Designing a minibinder against a PIN domain nuclease

The starting design is a 65-residue minibinder that lays two helices across a mostly helical surface of its target, a PIN domain nuclease from Pseudomonadota.

Target sequence, possibly one domain of a larger protein: MLLLDTHILVWLDQGSDLLGNRARRTIEAAYLREEVGVAAVSFWEIGTLIEQERLEFAGVLHEWRVALLNTGFIEIPPDGAIALTAVSLKNFLGDPVDRLIAATTLAEEARLVTADDRLLGHRSIRTINGMI

Starting binder: RKLRFRFPESPDPESFRRDAKRNFKEFLRKARANGLDISEALRRMRRGYRRFILRMEERRRRRRQ

Folding the sequences together gives this model.
């Protein structure tokens, strides 16, 4: 499974050049195999950014989420085990959302598509660079 | 000619998800053959969902009359 970090999901939606061509093709291939996921907390993060006017979003966030899930994206909710893994992450100074996404990646034995250098360099998290 | 994605009108939520998923995979293959990447395909899918919602709201409004 490929899990998409929040900014990767946003860049994919926007068609941003920040998302690398290799990453884009890798995500497409995984989607056709029904192996692309997103942590549920990413939608909380996106909603927060919209409320703070730090992300411009055309349309209704809930409708976007429903459309994604109905066309094959897999949403992973946190459970208690994920929450406790997030607390226990060592050598990672991320905020709570970053930690929950990392813990979700570990719980799913997934590869995280991300552009966050702290995650790309982390010894315990399997990552794919979203910028290439 | 404009490539558009249309959400299915299926009888129940499970059929809707199955049909929408299948139809979007087919749409993605057609989009790729027309030089569009997955980002553009997903944006057209989102626009297609908005059109679907508006159709359902219009049908509901007409049934009240």
């Amino acid at each position: 499974m490929l899990l998409l970090d929040t900014h990767i999901l946003v860049w994919l939606d926007q068609g941003s050049d920040l998302l690398g061509n290799r990453a884009r093709r890798t995500i497409e291939a995984a989607y056709l195999r029904e192996e692309v996921g997103v942590a549920a907390v990413s939608f909380w993060e996106i909603g927060t950014l919209i409320e703070q006017e730090r992300l411009e979003f055309a349309g209704v966030l809930h409708e976007w989420r429903v459309a994604l899930l109905n066309t094959g994206f897999i949403e992973i909710p946190p459970d208690g085990a994920i929450a406790l893994t997030a607390v226990s992450l060592k050598n990672f100074l991320g905020d709570p959302v970053d930690r929950l996404i990392a813990a979700t990646t570990l719980a799913e034995e997934a590869r995280l598509v991300t552009a966050d250098d702290r995650l790309l360099g982390h010894r315990s998290i399997r990552t794919i660079n979203g910028m290439i | 000619r404009k490539l558009r994605f249309r959400f299915p009108e299926s009888p129940d939520p499970e059929s809707f998800r199955r049909d929408a998923k299948r139809n979007f995979k087919e749409f993605l293959r057609k989009a790729r053959a027309n030089g569009l990447d997955i980002s553009e395909a997903l944006r057209r899918m989102r626009r297609g969902y908005r059109r679907f919602i508006l159709r359902m709201e219009e049908r509901r409004r007409r049934r009240r009359q």

Binder helix 1 lies along target Y31, L32, E34 and T71. Helix 2 runs from target R24 and E28, past L12 and F73, to E63, V66 and A67. All structures here are computed, so every effect on binding is a prediction, not a measurement. Each variant changes binder residues in the parent, meaning the best design so far.

1. Binder S10 sits in a loop and has no lasting contact with the target. What does S10T do?

Prediction: The effect is strongly negative, and the starting design remains the parent. No reliable binding pose emerges. Contacts do not explain this, though threonine's branched side chain might disturb the loop's shape.

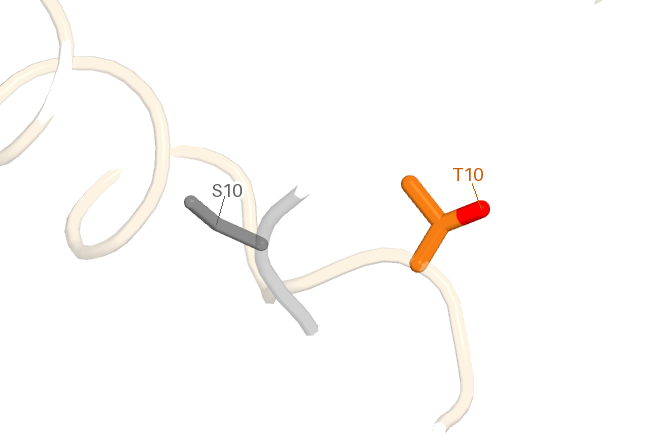
S10T laid onto the parent's pose, with the old side chain gray and the new orange; target residues, blue in close-ups, are too distant to appear. Only one of the repeated predictions is pictured each time, with dashes for its possible hydrogen bonds; the text goes by what most predictions agree on, which may be fewer bonds.

2. Binder loop residue D37 forms a salt bridge with target R24. On helix 2, Y49 rests against target E63, V66 and A67, while I53 grazes E63. How does D37N+Y49W+I53L fare?

Prediction: The effect is positive, and this variant becomes the parent. W49 keeps the tyrosine's contacts and adds a hydrogen bond to the target E63 backbone, while L53 settles against E63. N37 still touches target R24 without the salt bridge, and binder R50 loses its bridge to E63. Better packing around E63 may outweigh these losses, but no single change can be credited.

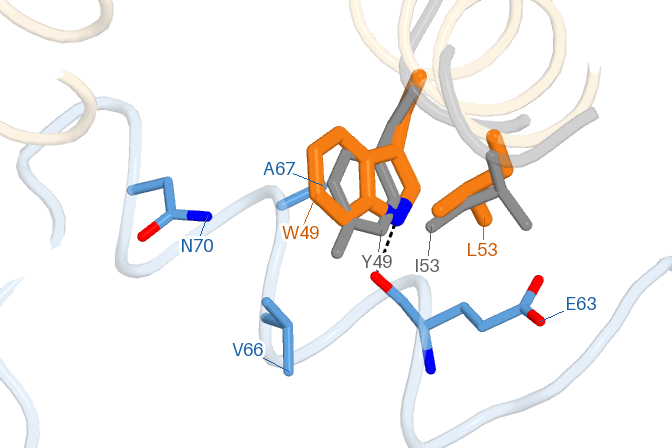
Y49W and I53L beside target E63, V66, A67 and N70.

3. On binder helix 1, K21 makes a salt bridge with target E34 and touches T71 and G72. What follows from K21S?

Prediction: A large negative effect follows, with no dependable pose. Serine is short and uncharged, so it probably replaces neither lysine's charge pairing nor the packing of its long stem.

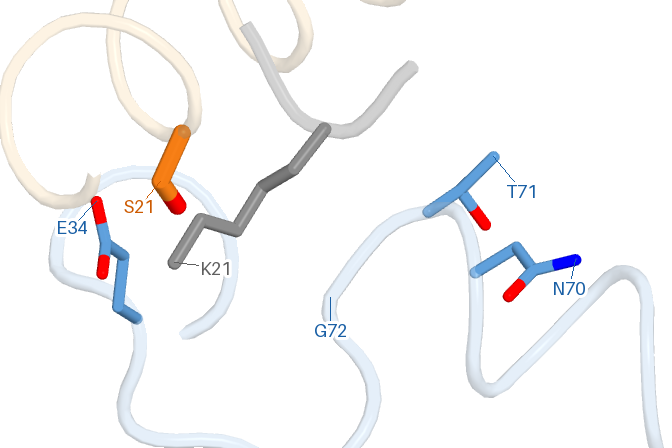
K21S laid onto the parent's pose, near target E34, T71 and G72.

4. On binder helix 1, R17 brushes target N70, and L28 meets target E28, Y31 and L32. On helix 2, W49 covers target E63, V66 and A67. What about R17K+L28P+W49L?

Prediction: Together they have a strongly negative effect, and the binder cannot be placed with confidence. Proline may break helix 1, and leucine lacks tryptophan's hydrogen-bonding ring, but the contributions cannot be separated.

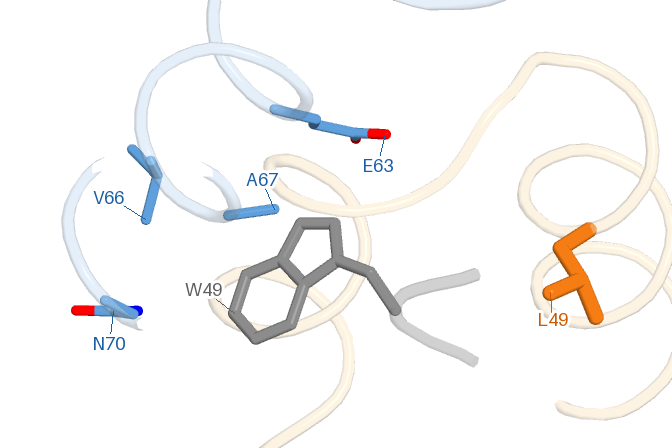
W49L laid onto the parent's pose, facing target E63, V66 and A67.

5. At the start of binder helix 2, I38 touches target R24, E28 and Y31, and its backbone hydrogen-bonds to E28. What does I38F bring?

Prediction: It brings a positive effect and is carried forward in the new parent. F38 gives up the R24 contact and the hydrogen bond but reaches target L12, I27 and F73 as well as E28 and Y31. The larger ring seems to fill a hydrophobic patch more completely.

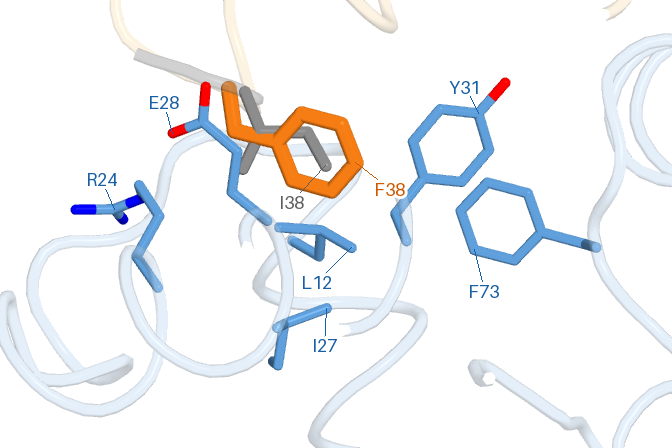
I38F among target L12, I27, E28, Y31 and F73.

6. Binder A20, in helix 1, only skims target N70 and T71. How does A20E compare?

Prediction: The effect is strongly negative, leaving no trustworthy pose. There may be too little room here for a longer, charged side chain.

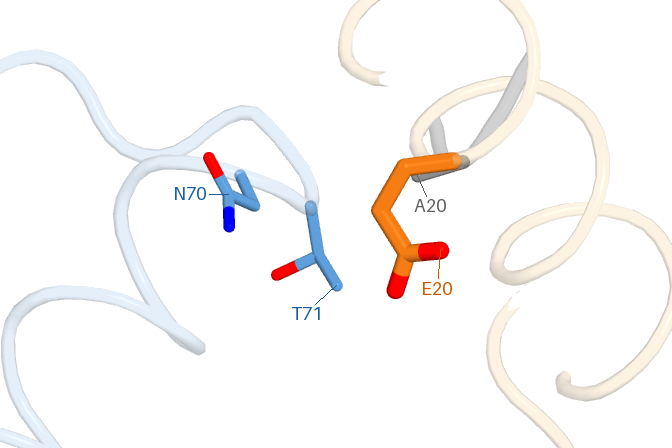
A20E near target N70 and T71.

7. Binder F24 extends from helix 1 onto target Y31 and T71. What happens with F24N?

Prediction: The effect is negative. N24 hydrogen-bonds to the backbone of target N70 and T71 but leaves Y31. The binder shifts, and its F7 and F16 lose their target contacts. The new polar bonds apparently cannot make up for the ring's packing.

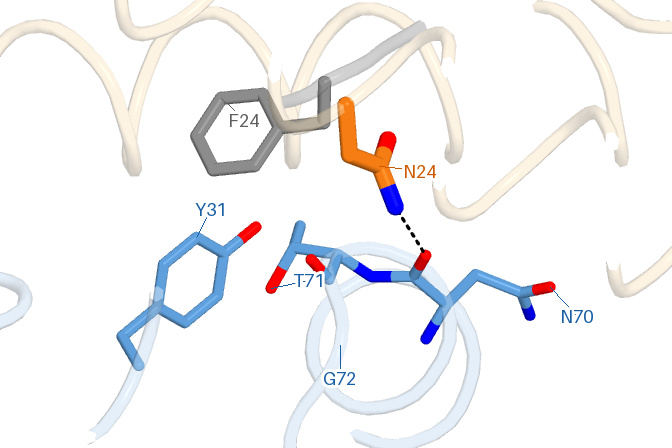
F24N with target Y31, N70, T71 and G72.

8. Binder W49, on helix 2, lies over target E63, V66 and A67 and hydrogen-bonds to the E63 backbone. What comes of W49H?

Prediction: The effect is about neutral, and the parent keeps W49. Histidine makes the same contacts, hydrogen bond included, suggesting that a smaller ring with an NH donor can do the same job.

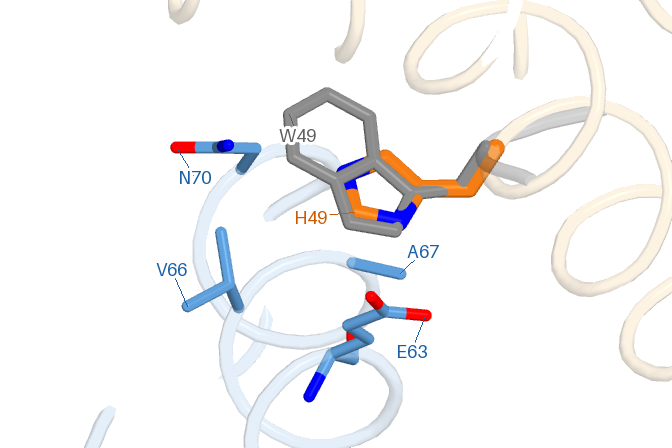
W49H against target E63, V66 and A67.

9. Back on helix 1, binder A20 lightly touches target N70 and T71. What does A20S do?

Prediction: There is essentially no effect, so A20 stays. Serine makes the same faint contacts and is probably small enough to fit where glutamate is not.

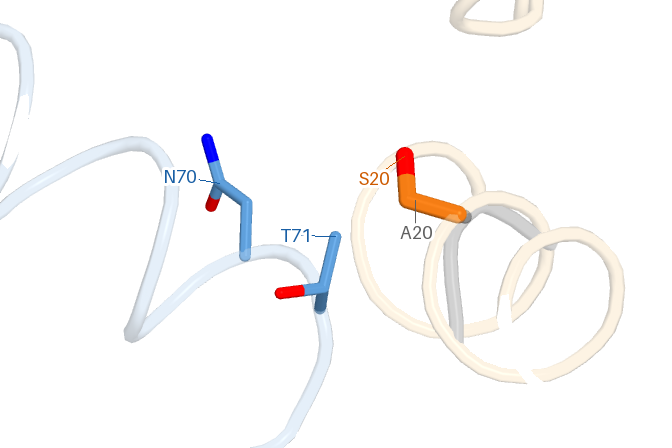
A20S beside target N70 and T71.

10. Binder F7 reaches from a loop to target T71. How does F7Y fare?

Prediction: This change has a negative effect. Y7 still touches target T71, so the contacts offer no explanation. The added hydroxyl might be costly to bury.

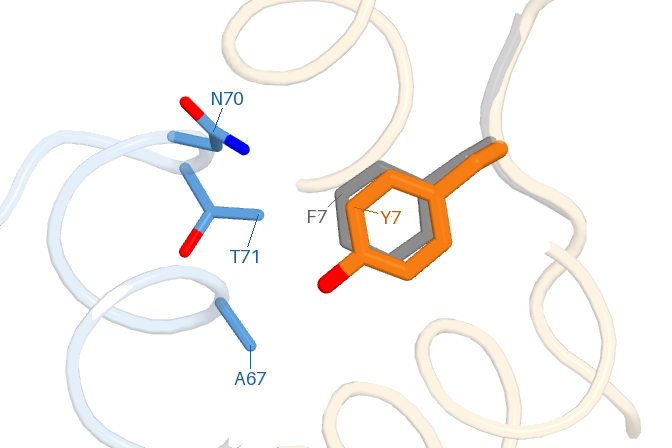
F7Y near target A67, N70 and T71.

11. Binder L28, on helix 1, leans on target Y31 and L32. What is the effect of L28Y?

Prediction: It is negative. Y28 gains a hydrogen bond to target E28 and keeps L32 but loses Y31. Binder N37 also parts from target R24, and binder F38 from target I27, which suggests that the bulky ring crowds its neighbours.

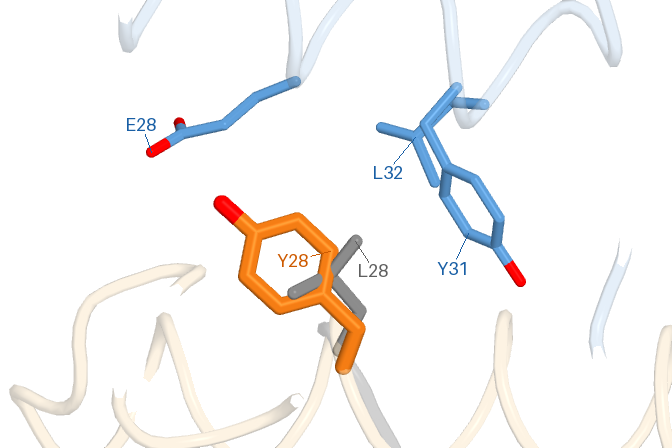
L28Y facing target E28, Y31 and L32.

12. Binder F38, on helix 2, nestles among target L12, I27, E28, Y31 and F73. What follows from F38L?

Prediction: The effect is large and negative. L38 retains target L12 and E28 and regains the backbone hydrogen bond to E28, but misses I27, Y31 and F73. Since isoleucine also trails phenylalanine, this patch appears to reward a ring's size and shape beyond simple hydrophobicity.

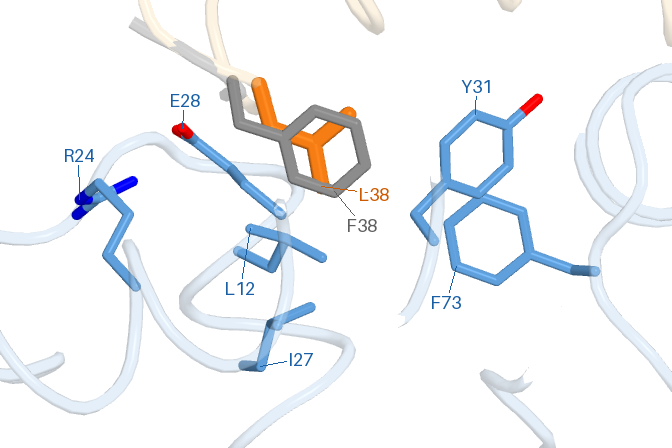
F38L among target L12, I27, E28, Y31 and F73.

13. The ring of binder F24 sits against target Y31 and T71. How does F24W compare?

Prediction: A strongly negative effect results. W24 keeps both contacts and adds a hydrogen bond to Y31. However, binder K21 loses packing against target E34 and G72, and binder K25 loses its hydrogen bond to the target L32 backbone. The bigger ring may wedge helix 1 away.

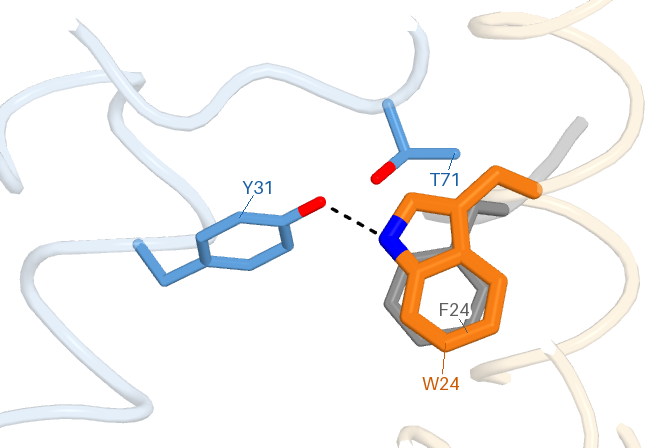
F24W with target Y31 and T71.

14. Starting again from binder F24 and its contacts with target Y31 and T71, what does F24L do?

Prediction: The effect is strongly negative, and no convincing pose is found. With asparagine and tryptophan also falling short, the site seems to need a flat, nonpolar ring of phenylalanine's size.

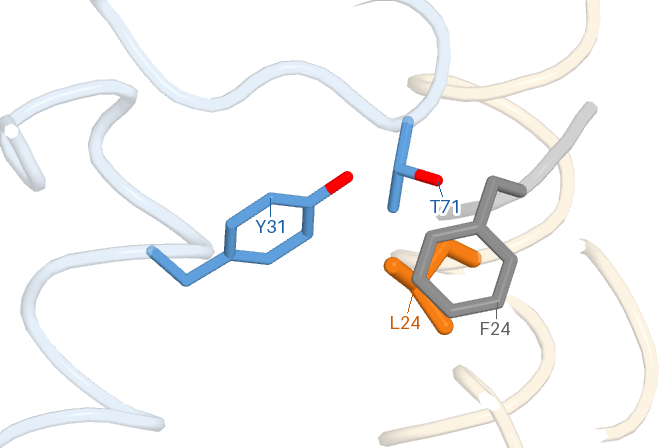
F24L beside target Y31 and T71.

15. One helical turn along, binder L28 contacts target Y31 and L32. What happens with L28V?

Prediction: The effect is positive, making this variant the parent. V28 touches target E28 as well as Y31 and L32. Binder K25 now reaches target Y31 and binder R29 reaches target L32, although binder R32 comes near the like-charged target R25. In contrast to tyrosine, compact valine may let helix 1 sit closer.

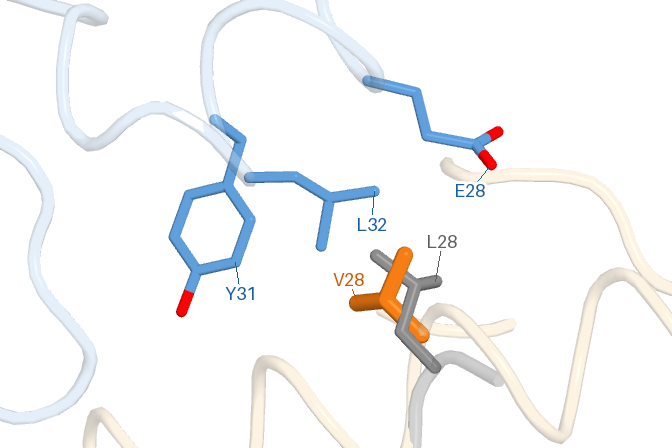
L28V against target E28, Y31 and L32.

16. Binder A20 still makes only glancing contact with target N70 and T71. What comes of A20G?

Prediction: The effect is strongly negative, and the parent stands. G20 makes the same faint contacts, so these do not account for the drop. Glycine's flexibility may destabilize helix 1 in a way that alanine and serine do not.

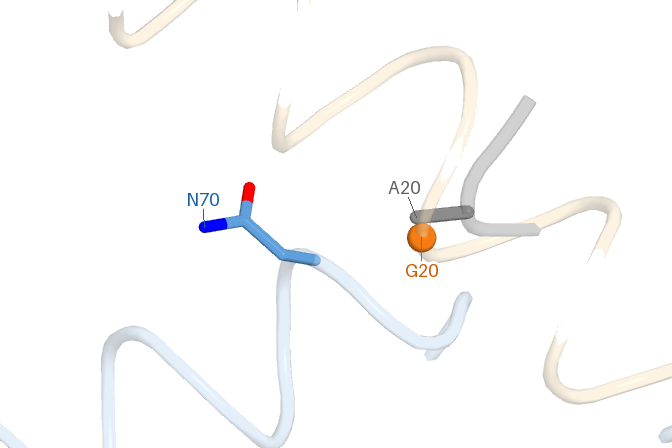
A20G near target N70.

The best design overall is variant 15, which carries L28V+D37N+I38F+Y49W+I53L. Relative to the start, the predicted effect is strongly positive, and the interface is modelled with confidence.

Final binder: RKLRFRFPESPDPESFRRDAKRNFKEFVRKARANGLNFSEALRRMRRGWRRFLLRMEERRRRRRQ

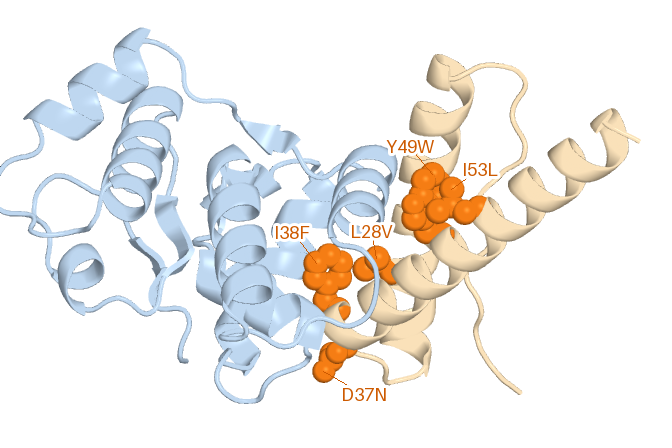
The final complex, with the target pale blue, the binder pale orange and side chains that differ from the start as orange spheres.

The predictions favor closely fitted hydrophobic side chains around target Y31. On the binder, that means phenylalanine at 24, compact valine at 28, and phenylalanine at 38 reaching target L12, I27 and F73. Binder position 21 favors a long, positive side chain facing target E34. Position 49 suits tryptophan or histidine, whose rings can hydrogen-bond to the target E63 backbone, and position 20 suits alanine or serine.

Other binder residues share the modelled interface but are never varied, so their preferences are untested. They include hydrophobic L42 and M45, along with K25 and R46, which pair with target E34 and D13 respectively.

In the binder, the predictions argue against glutamate or glycine at 20, serine at 21, tyrosine at 28, leucine at 38 and every tested replacement of F24. Even the mild-looking loop changes F7Y and S10T are disfavored. Above all, they warn against gaining a hydrogen bond at 24 or 28 at the expense of the surrounding packing.